# A Minibinder for a MarR-Family Regulator

The target was a MarR-family DNA-binding transcriptional regulator from *Microbacterium humi*, or possibly one domain of it.

Target sequence: MTSMTTPRPETDAEVDEAIGQVEAQFNEMYNQTRLVLTRRAAEVHPELSIFGFKALRVLQRQGECPQGGLVEALHADKGVVSRTVRHLEELGLVERTTDADDRRVQLVALTEDAGRRLESAMASDRTVLRDTLMAWDAEEIRRLRDLIAKLNESLAG

The starting design was a 94-residue minibinder: MSLFFRLLARVIGSDEAARRILRIFSQFEAKEERAYREGDDDDDEESRAEAIRELQREQDEFLRSLLSSVKNPARRLLVLLVIVAYAMPFAFPD

Modelled complex:
């Protein structure tokens, strides 16, 4: 019985290695995003979890909303959201009010202090991203655009 | 949940698998939130930091296991991209 020899062209091995390197970069990007979320949460309040920070970001973007709206926007368990909202209220970061049109509905909104803290925590990174992209030449930016568009085609179809 | 759930489900190829993945990530977030809420023992800062590091290791292991179960490399990249795209809007300005 002769041993089976599988062809292994240099091209296949090189492609596999390149794919692995891209995967490592996206995994690092996820890790960096988690670190940013942790840092921003701490900048808003030292007892604020990433999940609590996400809830504040929803309120920042959507405004005052029913607690059920946070469950939907955060794709999270109702019990977790309920406990998180209570904790945010204890920290002075949100407040609840009764809906003027339906007194059974509790609306959740940022306090003014939370709004200011959140805006301050978010402001620094807009400058960093723009400064980073300004260092790229226009062809690099356009190539990134085209690569993203190519991946989006895979999601569509 | 509907947009990111649909994207994840399409890339993974299963609504049930996508729902389970999101539930597991939500469970990690719930444990992390509890650590922040309940960290008032002696050495609260160090104890909370260790609990968070352990949760991060568990989450990293789950992500690694998930990606290793996806055999197609292009599909693995798309799963990673969906997960990153879900997290990034919370971390960065519009």
């Amino acid at each position: 019985m002769t041993s089976m020899t599988t062809p292994r062209p240099e091209t296949d091995a090189e492609v596999d290695e390149a794919i692995g390197q891209v995967e490592a970069q996206f995994n690092e990007m996820y890790n960096q995003t988690r670190l940013v979320l942790t840092r921003r949460a701490a900048e808003v309040h030292p007892e604020l979890s990433i999940f609590g920070f996400k809830a504040l970001r929803v309120l920042q973007r959507q405004g005052e909303c029913p607690q059920g709206g946070l469950v939907e926007a955060l794709h999270a368990d109702k019990g977790v959201v309920s406990r998180t909202v209570r904790h945010l209220e204890e920290l002075g970061l949100v407040e609840r009010t009764t809906d003027a049109d339906d007194r059974r509905v509790q609306l959740v909104a940022l306090t003014e202090d939370a709004g200011r803290r959140l805006e301050s925590a978010m402001a620094s990174d807009r400058t960093v991203l723009r400064d980073t992209l300004m260092a790229w030449d226009a062809e690099e930016i356009r190539r990134l655009r085209d690569l993203i568009a190519k991946l989006n085609e895979s999601l569509a179809g | 949940m509907s947009l990111f759930f649909r994207l994840l489900a399409r890339v993974i190829g299963s609504d049930e698998a996508a729902r389970r993945i999101l539930r597991i990530f939500s469970q990690f977030e719930a444990k992390e939130e509890r650590a922040y809420r309940e960290g008032d023992d002696d050495d609260d800062e160090e104890s909370r930091a260790e609990a968070i590091r352990e949760l991060q290791r568990e989450q990293d292991e789950f992500l690694r296991s998930l990606l290793s179960s996806v055999k197609n490399p292009a599909r693995r990249l798309l799963v990673l991209l969906v997960i990153v795209a879900y997290a990034m809007p919370f971390a960065f300005p519009d």

The largely helical site included target residues from Ile19 to Arg40, a basic stretch bearing Lys54, Arg57 and Arg61, the loop around His75, and Leu151 and Leu155 near the C-terminus. All structures and binding effects described here were computed, not measured. Each mutant was made from, and compared with, the best binder so far, called the parent sequence.

## 1. Lysine in place of Pro73

Lysine in place of Pro73 was predicted to make little difference to binding. In the binder's fourth helix, the proline had packed against target Ile19. Lysine preserved that contact and also reached target Asp16, but formed no salt bridge with it. The parent sequence was retained.

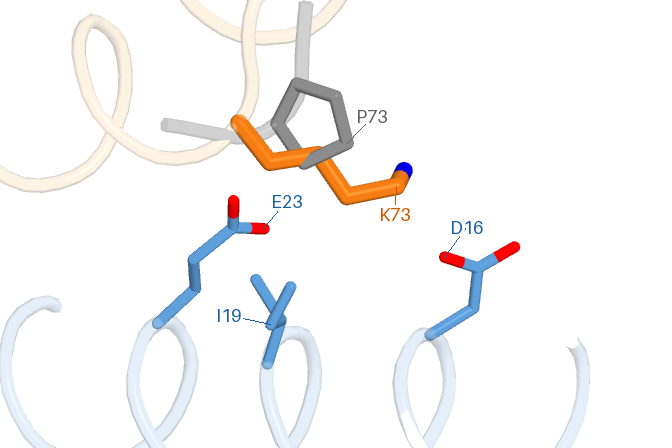
Lysine in place of Pro73 near target Asp16, Ile19 and Glu23, with the old side chain gray, the new one orange and target residues blue. Dashes in these pictures mark polar contacts in a single prediction; the text follows the consensus of the predictions, so the two can differ.

## 2. Tyrosine in place of Phe62, isoleucine in place of Leu81

Of the parent sequence and this double mutant, the better predicted binder was the mutant. Neither aromatic residue at position 62, in the third helix, touched the target steadily. Isoleucine, in the fourth, packed on target Phe26 and Leu151 as leucine had, while binder Val84 gained contact with Phe26. The hydrophobic surfaces may have fitted more closely, but neither mutation could be credited alone. Both were carried forward.

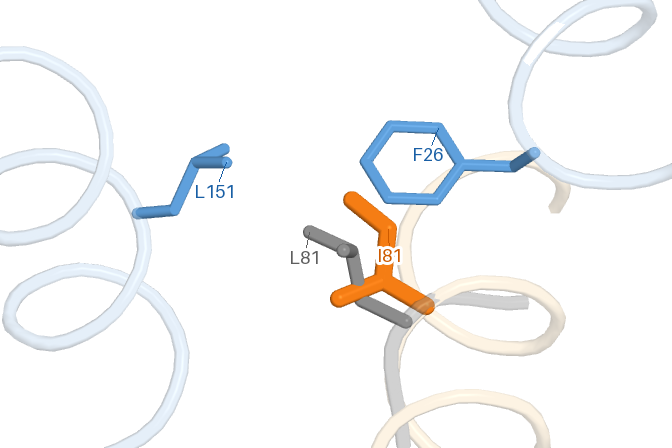
Isoleucine in place of Leu81, beside target Phe26 and Leu151.

## 3. Lysine in place of Glu32, serine in place of Leu67

The binder bearing these mutations was expected to engage the target far less tightly than the parent sequence. Glu32, in the second helix, had hydrogen-bonded to the backbone of target Ile50; lysine instead brought a positive charge close to target Arg34. Serine, in the third helix, gave up a marginal contact with target Asn27, and binder Glu29 lost its salt bridge to target Lys54. Repulsion and poorer packing within the binder were both possible causes. Neither mutation was kept.

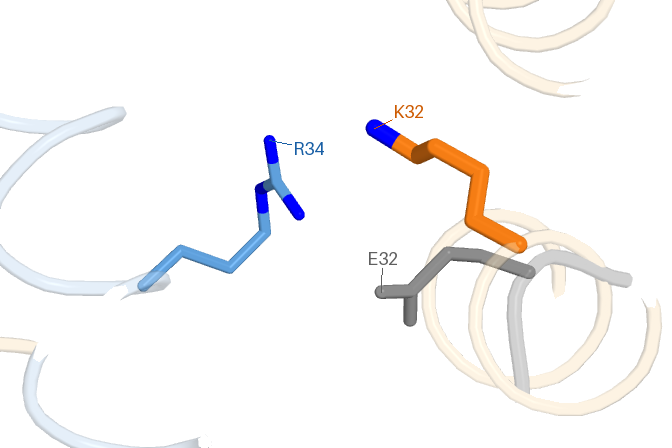
Lysine in place of Glu32 near target Arg34, with the old binder laid onto the new pose.

## 4. Arginine in place of Tyr36

Placed in the parent sequence, arginine at position 36 appeared favorable to predicted binding. The second-helix tyrosine had rested on target Glu47, Leu48 and Ser49, whereas arginine packed only on Glu47. Elsewhere, binder Arg23 gained a salt bridge to target Asp77, binder Ser26 met target Phe51, and binder Arg37 no longer crowded the like-charged target Arg83. The benefit may therefore have come from a resettling of the helix. This mutant became the parent sequence.

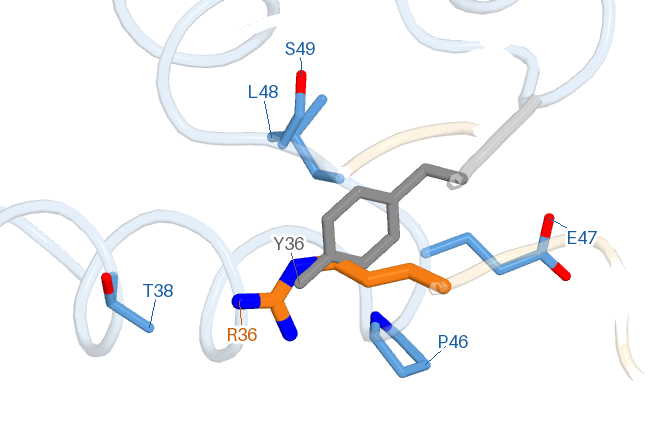
Arginine in place of Tyr36, with target Thr38, Pro46, Glu47, Leu48 and Ser49.

## 5. Arginine in place of Leu80

Arginine in place of Leu80 was a large loss for computed binding. From the fourth helix, leucine had packed on target Glu23, Phe26 and Asn27. Arginine formed a salt bridge with Glu23 and a hydrogen bond with Asn27, but abandoned Phe26. The new polar bonds apparently could not repay the lost hydrophobic packing and the cost of stripping water from a charge. Leucine stayed.

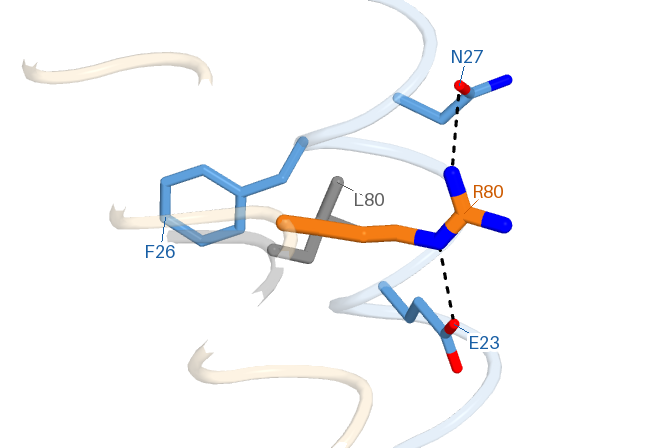
Arginine in place of Leu80, among target Glu23, Phe26 and Asn27.

## 6. Tryptophan in place of Phe90

Between this mutant and the parent sequence, the prediction strongly favored the parent. Near the end of the fourth helix, Phe90 had packed on target Lys54 and Leu74, its backbone hydrogen-bonded to target Arg57. Tryptophan touched target Leu37, Lys54, Arg57 and Val58, yet lost both Leu74 and the hydrogen bond. Binder Ala91 also lost its backbone bond to target Arg40. The larger ring probably displaced the helix end, and the mutation was discarded.

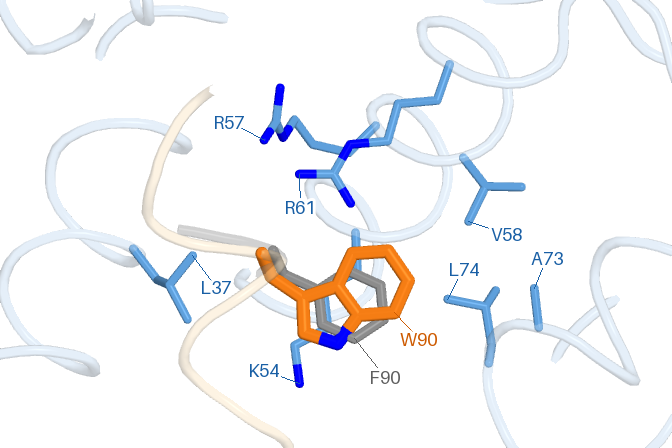
Tryptophan in place of Phe90, with target Leu37, Lys54, Arg57, Val58, Arg61, Ala73 and Leu74.

## 7. Serine in place of Gln27

The binder bearing serine at position 27 was modelled to hold the target about as tightly as the parent sequence. The second-helix glutamine had hydrogen-bonded to target Asp77, whereas the shorter serine made no steady contact. Binder Arg23 also lost its salt bridge to Asp77, while binder Arg10 and Leu78 gained contacts near the target's C-terminus. The bonds to Asp77 were either worth little or offset by these gains. Glutamine was retained.

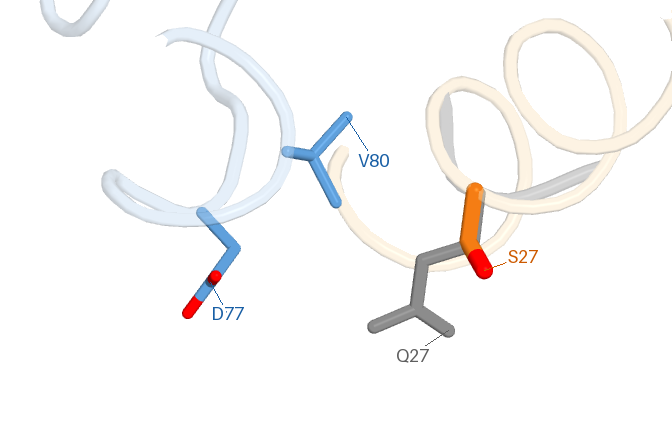
Serine in place of Gln27, near target Asp77 and Val80.

## 8. Methionine in place of Ile81

Methionine at position 81 seemed inconsequential for predicted binding. Like isoleucine, it packed on target Phe26 and Leu151. This patch apparently accepted a flexible, unbranched hydrophobic side chain as readily as a branched one. The parent sequence kept its isoleucine.

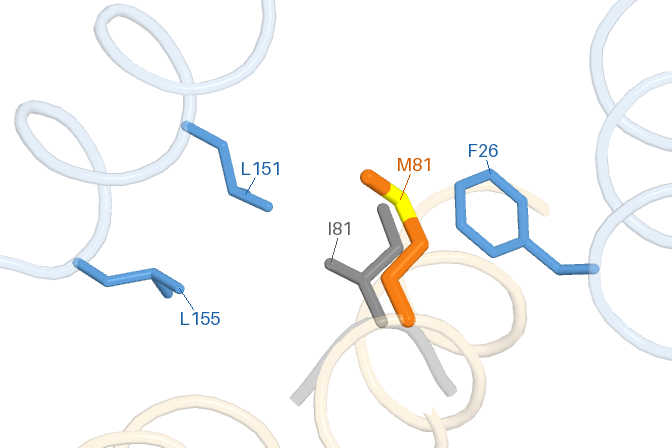
Methionine in place of Ile81, beside target Phe26, Leu151 and Leu155.

## 9. Glutamate in place of Phe90

Glutamate in place of Phe90 amounted to a severe loss in predicted binding. It still packed on target Lys54 and added a salt bridge to target Arg61, but gave up the ring's contact with target Leu74 and the backbone bond to target Arg57. Binder Asp60 also lost its salt bridge to target Arg34. Even in these basic surroundings, a complementary charge seemed a poor substitute for nonpolar packing. Phenylalanine remained.

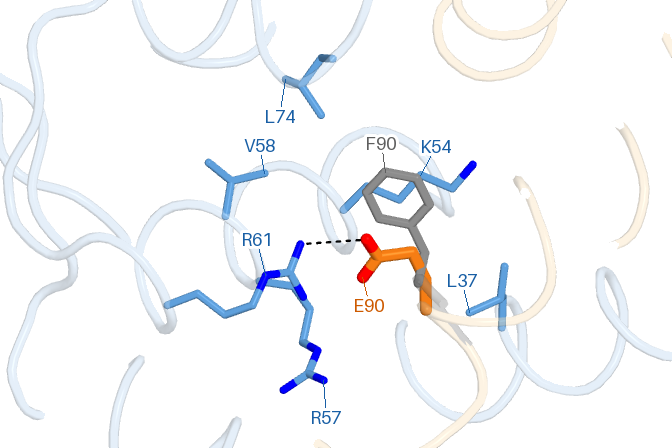
Glutamate in place of Phe90, with target Leu37, Lys54, Arg57, Val58, Arg61 and Leu74.

## 10. Aspartate in place of Leu63

Of the two sequences, the parent was by far the better computed binder. Leu63, in the third helix, had packed against target Tyr30, which the shorter aspartate only grazed. Binder Arg23 and Gln27 also lost their bonds to target Asp77. A carboxylate probably made a poor cover for the aromatic ring, and may have unsettled the binder's own packing. The mutation was dropped.

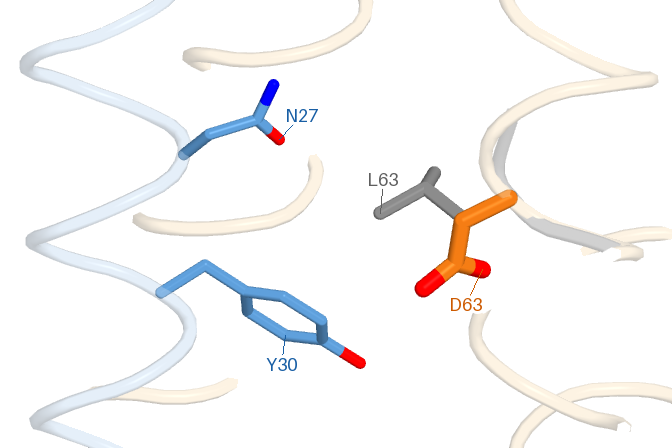
Aspartate in place of Leu63, near target Asn27 and Tyr30.

## 11. Methionine in place of Phe90

With methionine at position 90, the binder was predicted to engage the target much less tightly than the parent sequence. Methionine preserved the packing on target Lys54 and the backbone bond to target Arg57, but, like tryptophan and glutamate, lost target Leu74. Hydrophobicity alone thus appeared insufficient, suggesting that the size and flat shape of the phenyl ring mattered. The parent sequence was unchanged.

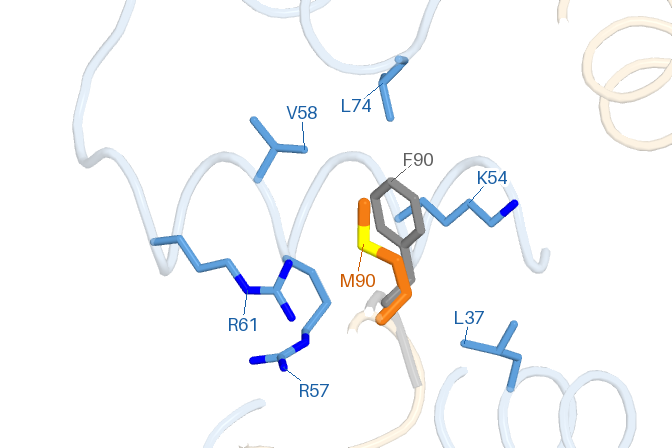
Methionine in place of Phe90, with target Leu37, Lys54, Arg57, Val58, Arg61 and Leu74.

## 12. Glutamine in place of Asp94

Introduced into the parent sequence, glutamine at position 94 appeared neutral for modelled binding. The binder's terminal aspartate had formed a salt bridge with target Arg61, and glutamine simply packed against that residue. An ion pair at a chain end may contribute little, since water competes for both charges. Aspartate was kept.

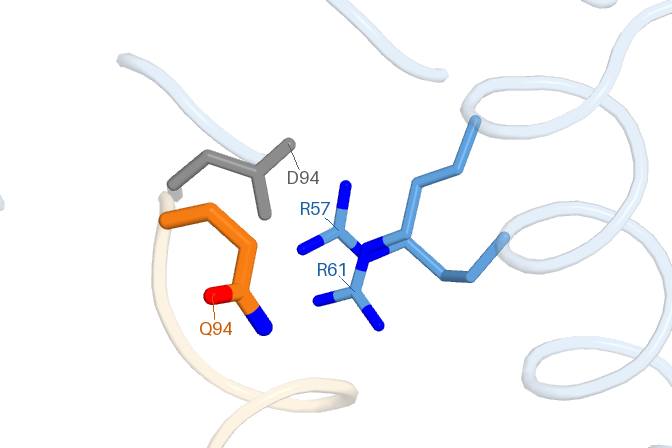
Glutamine in place of Asp94, near target Arg57 and Arg61.

## 13. Leucine in place of Tyr86, aspartate in place of Phe90

Together, these mutations were a major setback for predicted binding. In the parent sequence, Tyr86 had packed on target His75, and Phe90 on target Lys54 and Leu74. The mutant could not be placed reliably on the target, so its contacts were unknown. The result agreed with the other replacements of Phe90, although the share due to leucine could not be separated. Neither mutation was adopted.

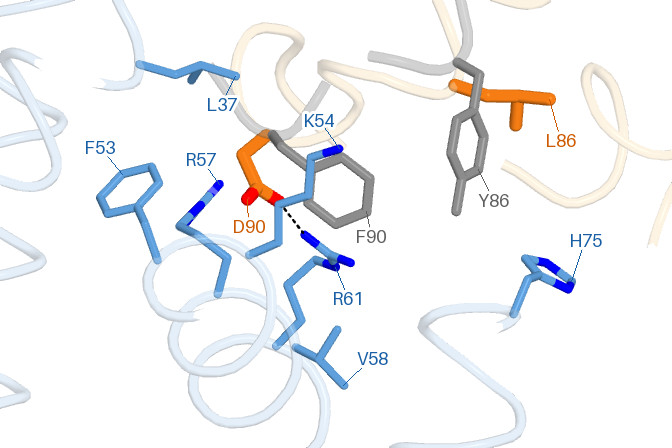
Aspartate in place of Phe90 and leucine in place of Tyr86, with target Leu37, Phe53, Lys54, Arg57, Val58, Arg61 and His75.

## 14. Leucine in place of Phe25

Neither this mutant nor the parent sequence emerged as the better predicted binder. Both side chains, projecting from the second helix, only brushed target Tyr30, so the aromatic ring seemed to offer the interface little. A few contacts gained elsewhere brought no clear benefit, and phenylalanine stayed.

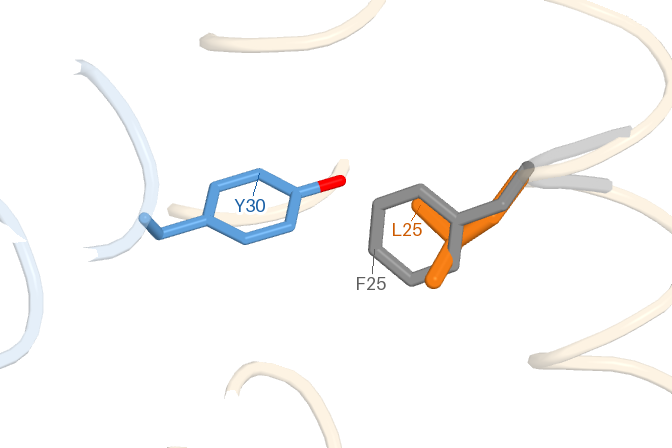
Leucine in place of Phe25, near target Tyr30.

## 15. Tyrosine in place of Pro89

The binder bearing tyrosine at position 89 was expected to engage the target more tightly than the parent sequence. The proline backbone, late in the fourth helix, had hydrogen-bonded to target Arg57 and Arg61. Tyrosine kept only the bond to Arg61 but added packing against it, a contact suited to an aromatic ring. Binder Arg10, Ser26 and Glu33 also gained hydrogen bonds to the target backbone. Both the new packing and a less constrained helix may have helped. The mutation was carried forward.

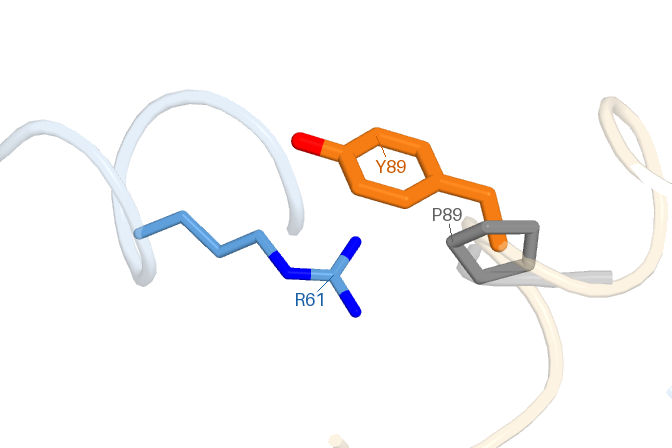
Tyrosine in place of Pro89, beside target Arg61.

## What the target wants from a binder

The best design combined Arg36, Tyr62, Ile81 and Tyr89. It was predicted to bind far better than the starting design, through a confidently modelled interface.

Final sequence: MSLFFRLLARVIGSDEAARRILRIFSQFEAKEERARREGDDDDDEESRAEAIRELQREQDEYLRSLLSSVKNPARRLLVLIVIVAYAMYFAFPD

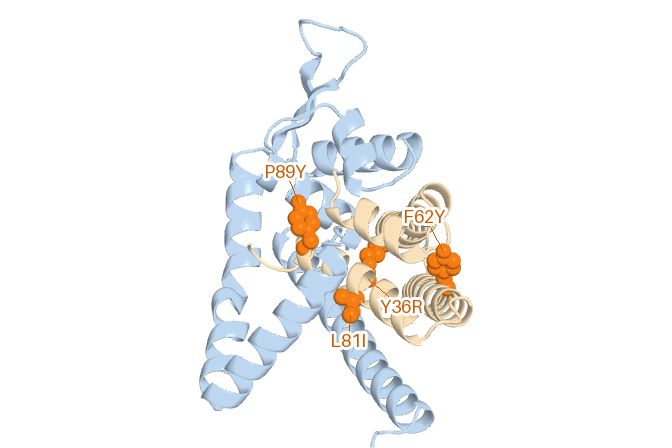
The final complex, with the target pale blue, the binder pale orange and side chains that differ from the start as orange spheres.

The predictions favored a hydrophobic face on the binder's fourth helix: leucine at 80 against target Phe26, isoleucine or methionine at 81 against target Phe26 and Leu151, and phenylalanine at 90 against target Lys54 and Leu74. Leucine at 63 was preferred over aspartate beside target Tyr30, tyrosine at 89 over proline beside target Arg61, and arginine at 36 over tyrosine beside target Glu47. Binder positions 25, 27, 73 and 94 tolerated the substitutions tried.

The predictions argued against placing charges at binder positions 63, 80 or 90, even where a salt bridge could form, and against exchanging Phe90 for a bulkier or more flexible hydrophobic residue. More tentatively, they discouraged a positive charge near target Arg34. For this target, preserving well-fitted nonpolar packing appeared to matter more than adding ion pairs.